Substitutions in an antibody Fv modelled against the protease Prp

The binder covers a helix, the loop that follows it and the neighboring strands of the ribosomal processing cysteine protease Prp from Bacillota. This surface mixes hydrophobic side chains with charged, mostly acidic ones. All structures and outcomes here are predictions from a model, and none has been checked by experiment.

Target sequence: MTRCEFFTEGERITGFSVSGHSDYDEPGKDIVCAAVSAVVTMAEATINDVCGAKAKVRVKDGENNRITLTLPASCDEEDTVQAVLAGMLVTLCSLRDDYPDNIEVLEV

Starting Fv: VH: QVQLVESGGGVVQPGGSLRLSCAASGFKALDYTMHWVRQVPGKGLEWVAIIRLLFNKEYYADSVQGRFTISRDNSKKTLFLRMNSLRAEDTAVYYCAKQNVFRPTLDYWGQGTLVTVSS VL: DIQMTQSPSTLSASVGDRVTITCRASQGISSHLAWYQQKPGKAPKLLIYKASNLESGVPSRFSGSGSGTEFTLTITSLQPEDFATYYCQQDYRLTTFGQGTKVEIK

The two are predicted to dock like this:
Amino acid sequence: MTRCEFFTEGERITGFSVSGHSDYDEPGKDIVCAAVSAVVTMAEATINDVCGAKAKVRVKDGENNRITLTLPASCDEEDTVQAVLAGMLVTLCSLRDDYPDNIEVLEV
Amino acid sequence: QVQLVESGGGVVQPGGSLRLSCAASGFKALDYTMHWVRQVPGKGLEWVAIIRLLFNKEYYADSVQGRFTISRDNSKKTLFLRMNSLRAEDTAVYYCAKQNVFRPTLDYWGQGTLVTVSS
Amino acid sequence: DIQMTQSPSTLSASVGDRVTITCRASQGISSHLAWYQQKPGKAPKLLIYKASNLESGVPSRFSGSGSGTEFTLTITSLQPEDFATYYCQQDYRLTTFGQGTKVEIK
């Protein structure tokens, strides 16, 4: 089960944490893992490398890996960063609708 | 707070057409998967149509497939149900309902609009 | 479509009673089940999401349990405002509702 947690303060998305097992033996697992990895990579690259938002990223390696991104209290290109995080959220929710056994999306 | 208000219900003859509207206010930016659910007076709830946020993908109950069309105007946060080839069994209160972004449950409902199909 | 079957269809109870309503899915839906309350002339109101989680503002006398194909809504001490019709809904594949359980005054 891939677990996608979104951190919010009011209407602002302040970050996310994505974790879960990499197990390609389960139906749909490989598709979900690949799709989630692409979305996370695009979001982090856009937020930090394109927008320069200086979000803190923490990576925990291994079979139960976790990637956590946390925005500072304010950042450059705030509207663009929020649009990317919103797009990430919508995309992951769409994936959950198609693969309800493999991915969950939560507000924290 | 989120408020949903249906309109456009009324009396129509069999074979006729009707367009329902659902005006939404107080939405968060990401709250867009919407449902039409109907209820024959004194009977249970029946889902009718769903429109998902991405690509406005549309889903219909078998009982209305090919006759009803769900759509929305993103700029006005308004949901529509166009009902063609209406039948007596389409007589019901029609609710619009909003799916929560994080939970695929219907956390906000309108008060409903009555559609009566009679000769 | 995933069919949802509620039992009983009608239930007579007194204030203070413990009430149990069952919902069965035609195939496994994990915990993707919600419970709604509907009073006459009103729209449905969400009570329970993901089988067992209480929606904000819902009294703690309501609880949900189950997974897979069998689910239960329990009211531990029925109050006058709890006389209503209750619906389960699967949200695993699109959506379907159970036929409803009417809780009436005995």

Binder residues carry H: or L: for the heavy or light chain, and target residues have no prefix. Numbering is sequential along each chain.

Initially, H:F102 in CDR-H3 lies against F6, L89, V105, L106 and E107 and makes a backbone hydrogen bond to R96. H:L30, H:R52, H:L53, H:L54 and H:V101 line the helix, while L:Y92 and L:R93 meet the loop at P100.

1. H:R52K with H:L53Q, both in CDR-H2, is favored by the calculation and becomes the working design. The arginine rests on D97 and forms a salt bridge with D98, whereas the lysine pairs with D97. Glutamine keeps the leucine's contact with V90, and L:H32 gains a hydrogen bond to the P100 backbone. Either substitution could supply the benefit.

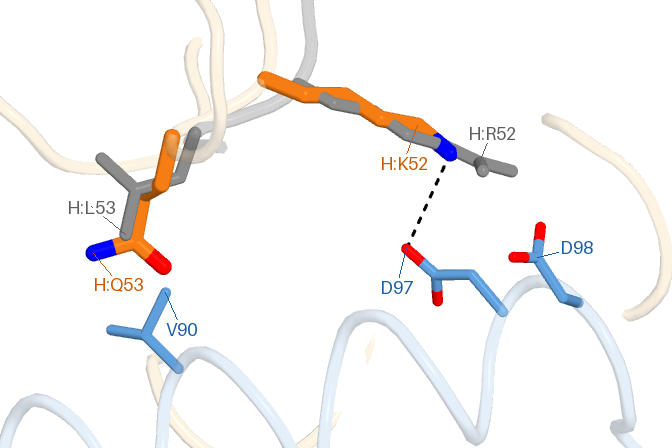
H:R52K and H:L53Q near V90, D97 and D98, with old side chains in gray, new ones in orange and target residues in blue. The close-ups each come from a single predicted structure, whose polar contacts are dashed; the text counts only contacts that most of the models share.

2. H:F102L with H:R103I, in CDR-H3, comes out far behind in the prediction. The mutant cannot be placed reliably on the target, so its contacts are unknown. Because H:R103 only grazes R96, losing the phenyl ring against F6 and L89 is the likelier cause.

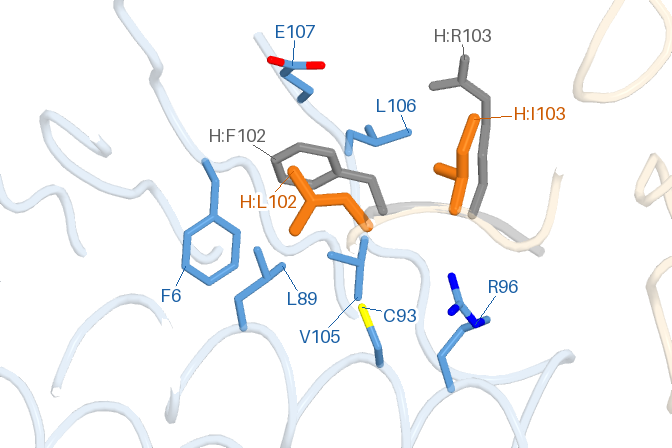
H:F102L and H:R103I laid onto the earlier design's pose, near F6, L89, R96 and V105 to E107.

3. H:P104Y in CDR-H3 with L:Y92V in CDR-L3 is far inferior by the score. The pair removes a proline at the edge of R96 and a tyrosine that covers P100 and hydrogen-bonds to D101. No dependable arrangement emerges, perhaps because CDR-H3 changes shape, the tyrosine's contacts are lost, or both.

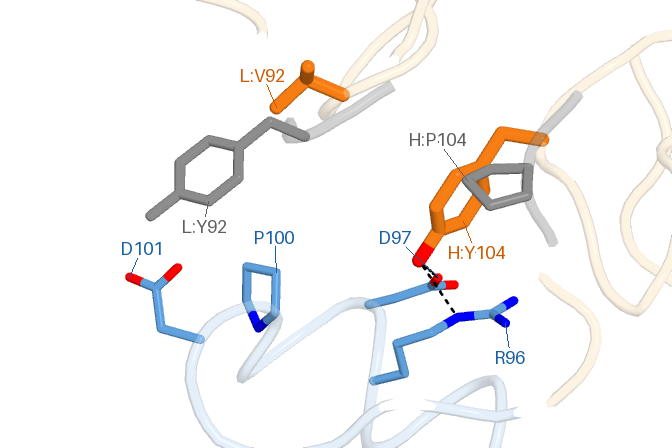
H:P104Y and L:Y92V beside R96, D97, P100 and D101.

4. H:Q53V with H:F102V is computed to be strongly unfavorable. H:V53 still meets V90, and H:V102 retains the backbone bond to R96 and lies along V105 to E107, but no longer reaches F6 or L89. The H:K52 salt bridge also disappears, while H:K28 picks up E11. Valine is probably too short to fill the space the ring occupies.

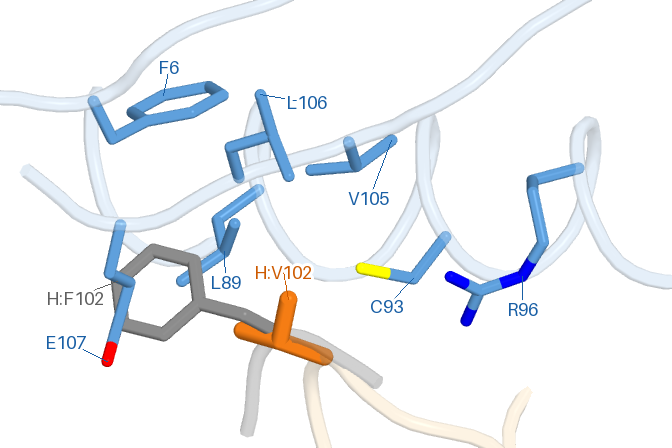
H:F102V among F6, L89, C93, R96 and V105 to E107.

5. H:F102Y alone is about level with the working design by the score and is not retained. Tyrosine reproduces the contacts with F6, L89, L106 and E107 and the bond to R96. The shared six-membered ring appears to do the work, with the hydroxyl tolerated.

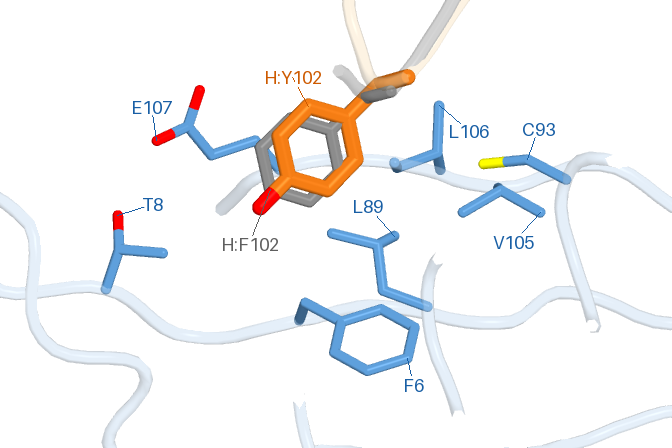
H:F102Y among F6, T8, L89 and V105 to E107.

6. H:L54F in CDR-H2 with H:V101I in CDR-H3 is heavily disfavored by the calculation. H:F54 keeps V90 but gives up the leucine's contact with S94, and H:I101 touches L89 as valine does. A rigid ring may fit poorly against the helix, although so small a contact change does not explain so large a drop.

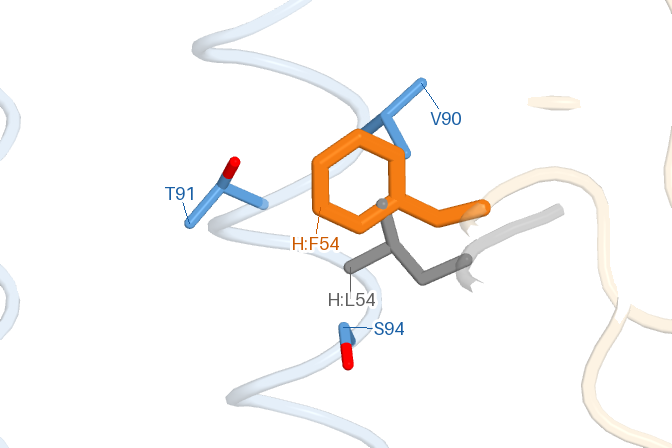
H:L54F beside V90, T91 and S94.

7. H:F102W with H:R103G falls far behind in the prediction. No trustworthy placement is available to compare with the phenylalanine's contacts. The indole may be too large for the space by F6 and L89, or glycine may loosen the loop that presents it.

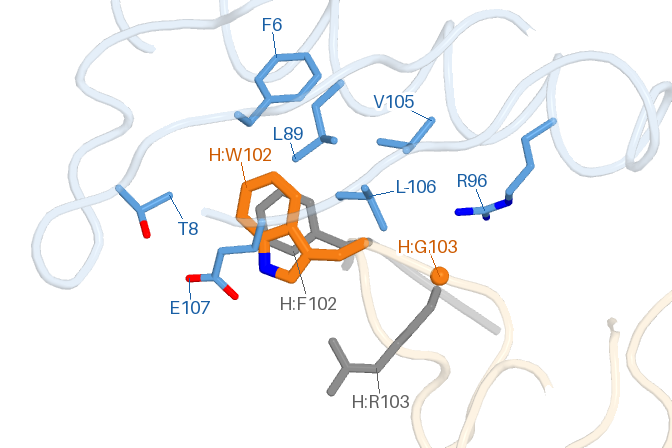
H:F102W and H:R103G near F6, T8, L89, R96 and V105 to E107.

8. H:R103T alone is superior by the score and is carried forward. The arginine only brushes R96, and threonine has no persistent target contact, but its neighbors engage more fully. H:V101 gains a backbone hydrogen bond to R96, H:P104 settles against that residue, and H:F102 reaches V105. The L:H32 bond to P100 and the salt bridge from L:K50 to E104 are lost. Removing a long cation near R96 plausibly lets CDR-H3 seat more closely.

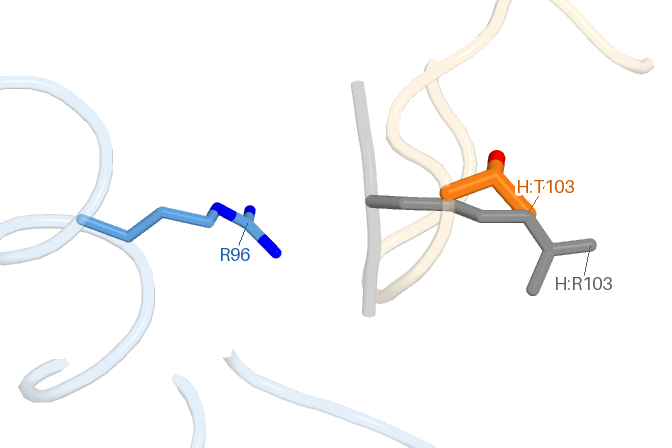
H:R103T beside R96.

9. H:L30Y in CDR-H1 with H:V101I comes out ahead in the prediction, and both join the working design. Tyrosine extends the leucine's contact with A86 to I13 and L89. Isoleucine keeps L89 and the R96 bond while adding V90 and C93, and H:K28 forms a salt bridge with E107. The larger side chains seem to cover the hydrophobic face more completely. H:V101I also occurs in mutant 6, which casts suspicion on H:L54F there, although the backgrounds differ.

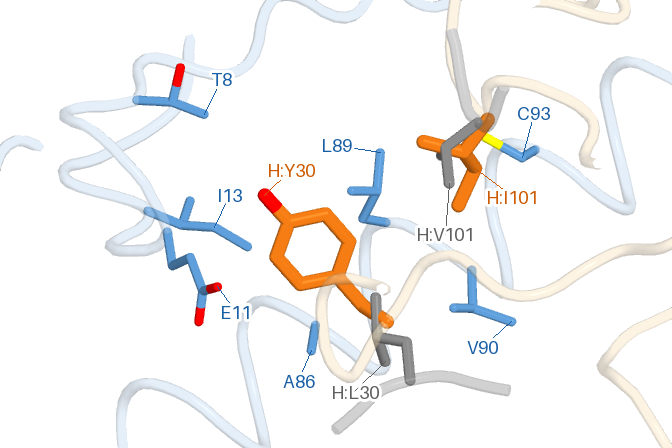
H:L30Y and H:V101I near I13, A86, L89, V90 and C93.

10. H:F102L with H:P104Q is computed to be highly unfavorable. Glutamine stays against R96 and adds a hydrogen bond to D97, but leucine loses F6 and L89 while holding V105 to E107. The contacts of H:K28 with E107 and H:Y30 with I13 also lapse. As in mutant 4, an aliphatic side chain seems unable to stand in for the ring.

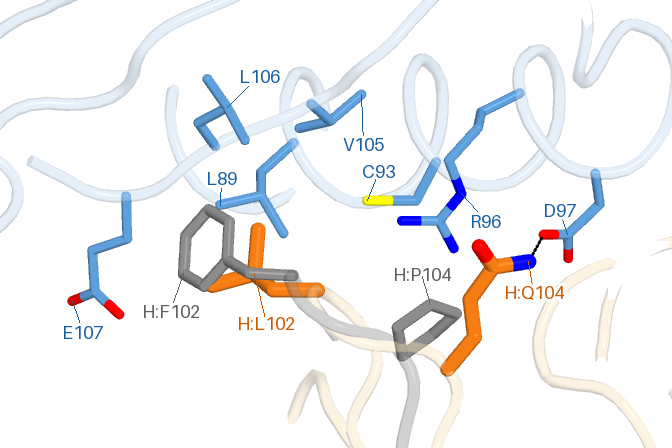
H:F102L and H:P104Q near L89, R96, D97 and V105 to E107.

11. H:E58K in CDR-H2 with L:H32Y in CDR-L1 is roughly neutral in the calculation, and neither is kept. Position H:58 has no lasting target contact with either charge. L:Y32 lies against R96 and P100, where histidine only skims P100, yet the added contact brings no evident advantage.

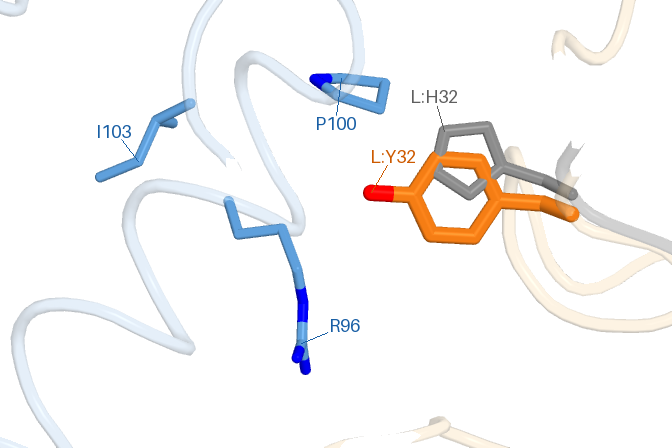
L:H32Y beside R96, P100 and I103.

12. L:Y92P with L:R93Y, in CDR-L3, is inferior by the score. Both original residues rest on P100, and L:Y92 also contacts and hydrogen-bonds to D101. Their replacements scarcely reach P100, which suggests that the light chain loses much of its hold on this loop.

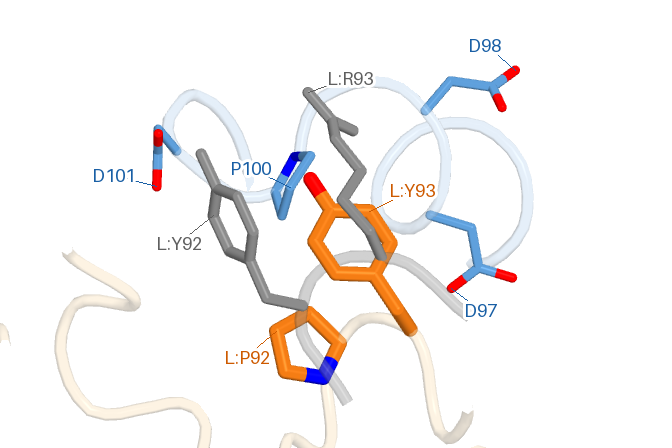
L:Y92P and L:R93Y near D97, D98, P100 and D101.

13. L:H32Y with L:K50L, the latter in CDR-L2, comes out about even in the prediction, so the working design stands. Tyrosine again meets R96, and leucine, like lysine, stays at the fringe of L106. H:K28 gains E11, while H:Q53 leaves V90 and L:R93 leaves P100. These shifts may cancel or simply matter little.

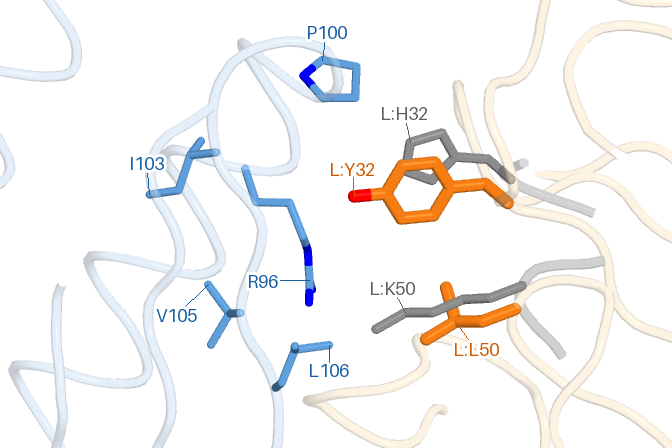
L:H32Y and L:K50L near R96, P100, V105 and L106.

14. H:P104G with L:Y92K is disfavored by the calculation. Glycine gives up the proline's contact with R96. Lysine keeps P100 and replaces the hydrogen bond to D101 with a salt bridge, while L:R93 loses P100. The new charge pair apparently fails to offset reduced packing and a more flexible CDR-H3.

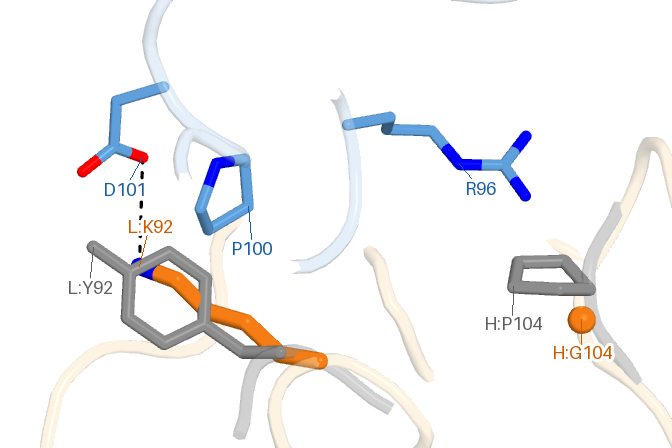
H:P104G and L:Y92K beside R96, P100 and D101.

15. H:I101V with H:F102H is greatly inferior by the score. The model finds no convincing position for this mutant. It shortens the side chain that spans L89, V90 and C93 and puts a smaller, more polar ring at the position facing F6, so both substitutions may erode hydrophobic contact.

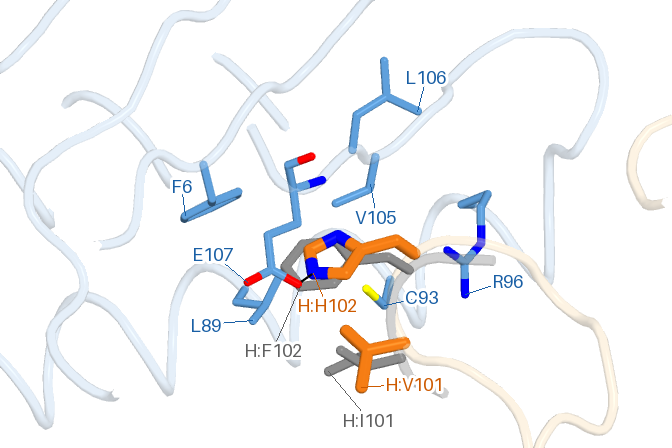
H:I101V and H:F102H near F6, L89, C93, R96 and V105 to E107.

16. For H:L54S with H:F102S, the computed effect is strongly unfavorable. H:S54 only glances off V90 and S94, where leucine sits against V90. H:S102 keeps the R96 bond and hydrogen-bonds to E107, but the ring's packing is gone, as are the H:K28 salt bridge and the H:Y30 contact with I13. A polar bond seems poor compensation for uncovered nonpolar surface.

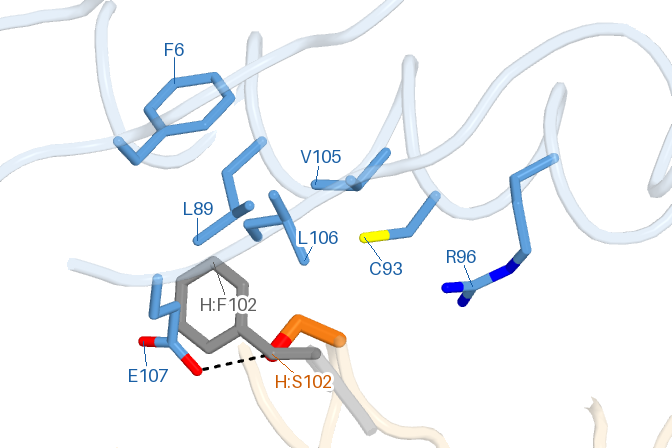
H:F102S among F6, L89, R96 and V105 to E107.

17. L:R93N alone leaves the score essentially unchanged and is not adopted. Asparagine drops the arginine's contact with P100 and makes no stable replacement, so that contact appears dispensable. This points toward L:Y92P as the problem in mutant 12, without excluding a cost from L:R93Y.

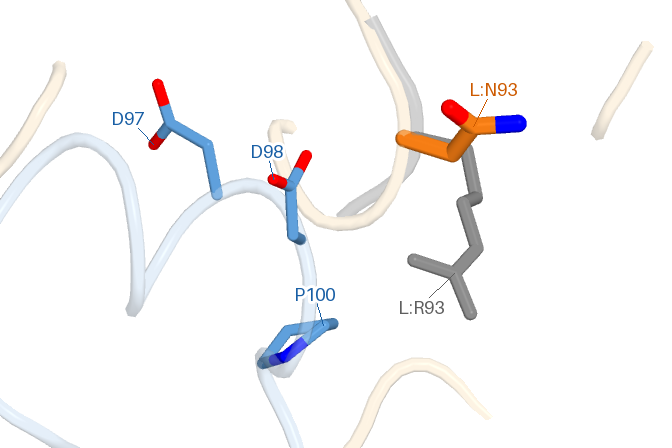
L:R93N near D97, D98 and P100.

18. H:L54V with H:F102Y is about tied with the working design in the prediction and is not carried forward. Valine keeps V90 and also touches S94, while tyrosine preserves all the phenylalanine's contacts. A smaller aliphatic residue thus seems acceptable at H:54.

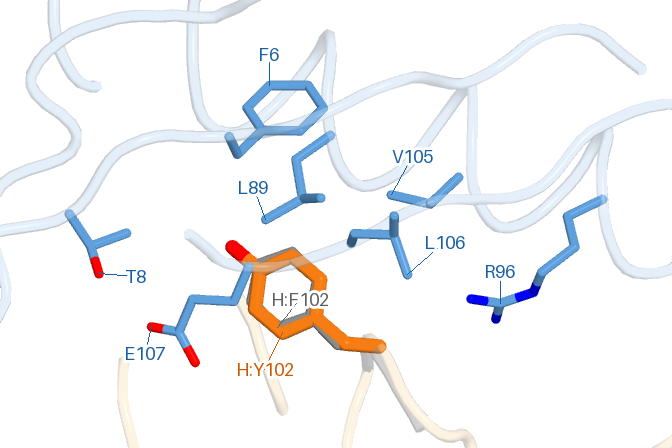
H:F102Y beside F6, T8, L89, R96 and V105 to E107.

The best design overall is mutant 9, which carries H:L30Y, H:R52K, H:L53Q, H:V101I and H:R103T with an unchanged light chain. It is far superior to the starting Fv by the score, and its interface is predicted with confidence.

Final Fv: VH: QVQLVESGGGVVQPGGSLRLSCAASGFKAYDYTMHWVRQVPGKGLEWVAIIKQLFNKEYYADSVQGRFTISRDNSKKTLFLRMNSLRAEDTAVYYCAKQNIFTPTLDYWGQGTLVTVSS VL: DIQMTQSPSTLSASVGDRVTITCRASQGISSHLAWYQQKPGKAPKLLIYKASNLESGVPSRFSGSGSGTEFTLTITSLQPEDFATYYCQQDYRLTTFGQGTKVEIK

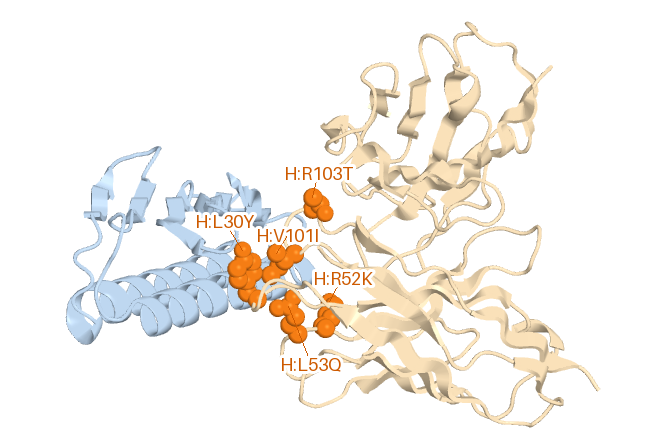
The final complex, with the target in pale blue, the binder in pale orange and side chains that differ from the start as orange spheres.

The predictions favor a binder centered on the hydrophobic surface around F6 and L89, with phenylalanine or tyrosine at H:102. Every mutant with leucine, valine, serine, histidine or tryptophan there falls far behind, although each carries a second substitution. Tyrosine at H:30 and isoleucine at H:101 together extend the cover to I13, V90 and C93. Threonine is preferred to arginine at H:103, probably because it helps the CDR-H3 backbone and H:P104 settle against R96.

Around this core, the calculations favor leucine or valine at H:54, the pair H:K52 and H:Q53 facing D97 and V90, and tyrosine at L:92 against P100 and D101. The changes tried at H:58, L:32 and L:50, and asparagine at L:93, make little difference. On the evidence of paired substitutions, the changes to avoid are phenylalanine or serine at H:54, replacement of H:P104 or L:Y92, and trading close packing for an extra hydrogen bond or salt bridge.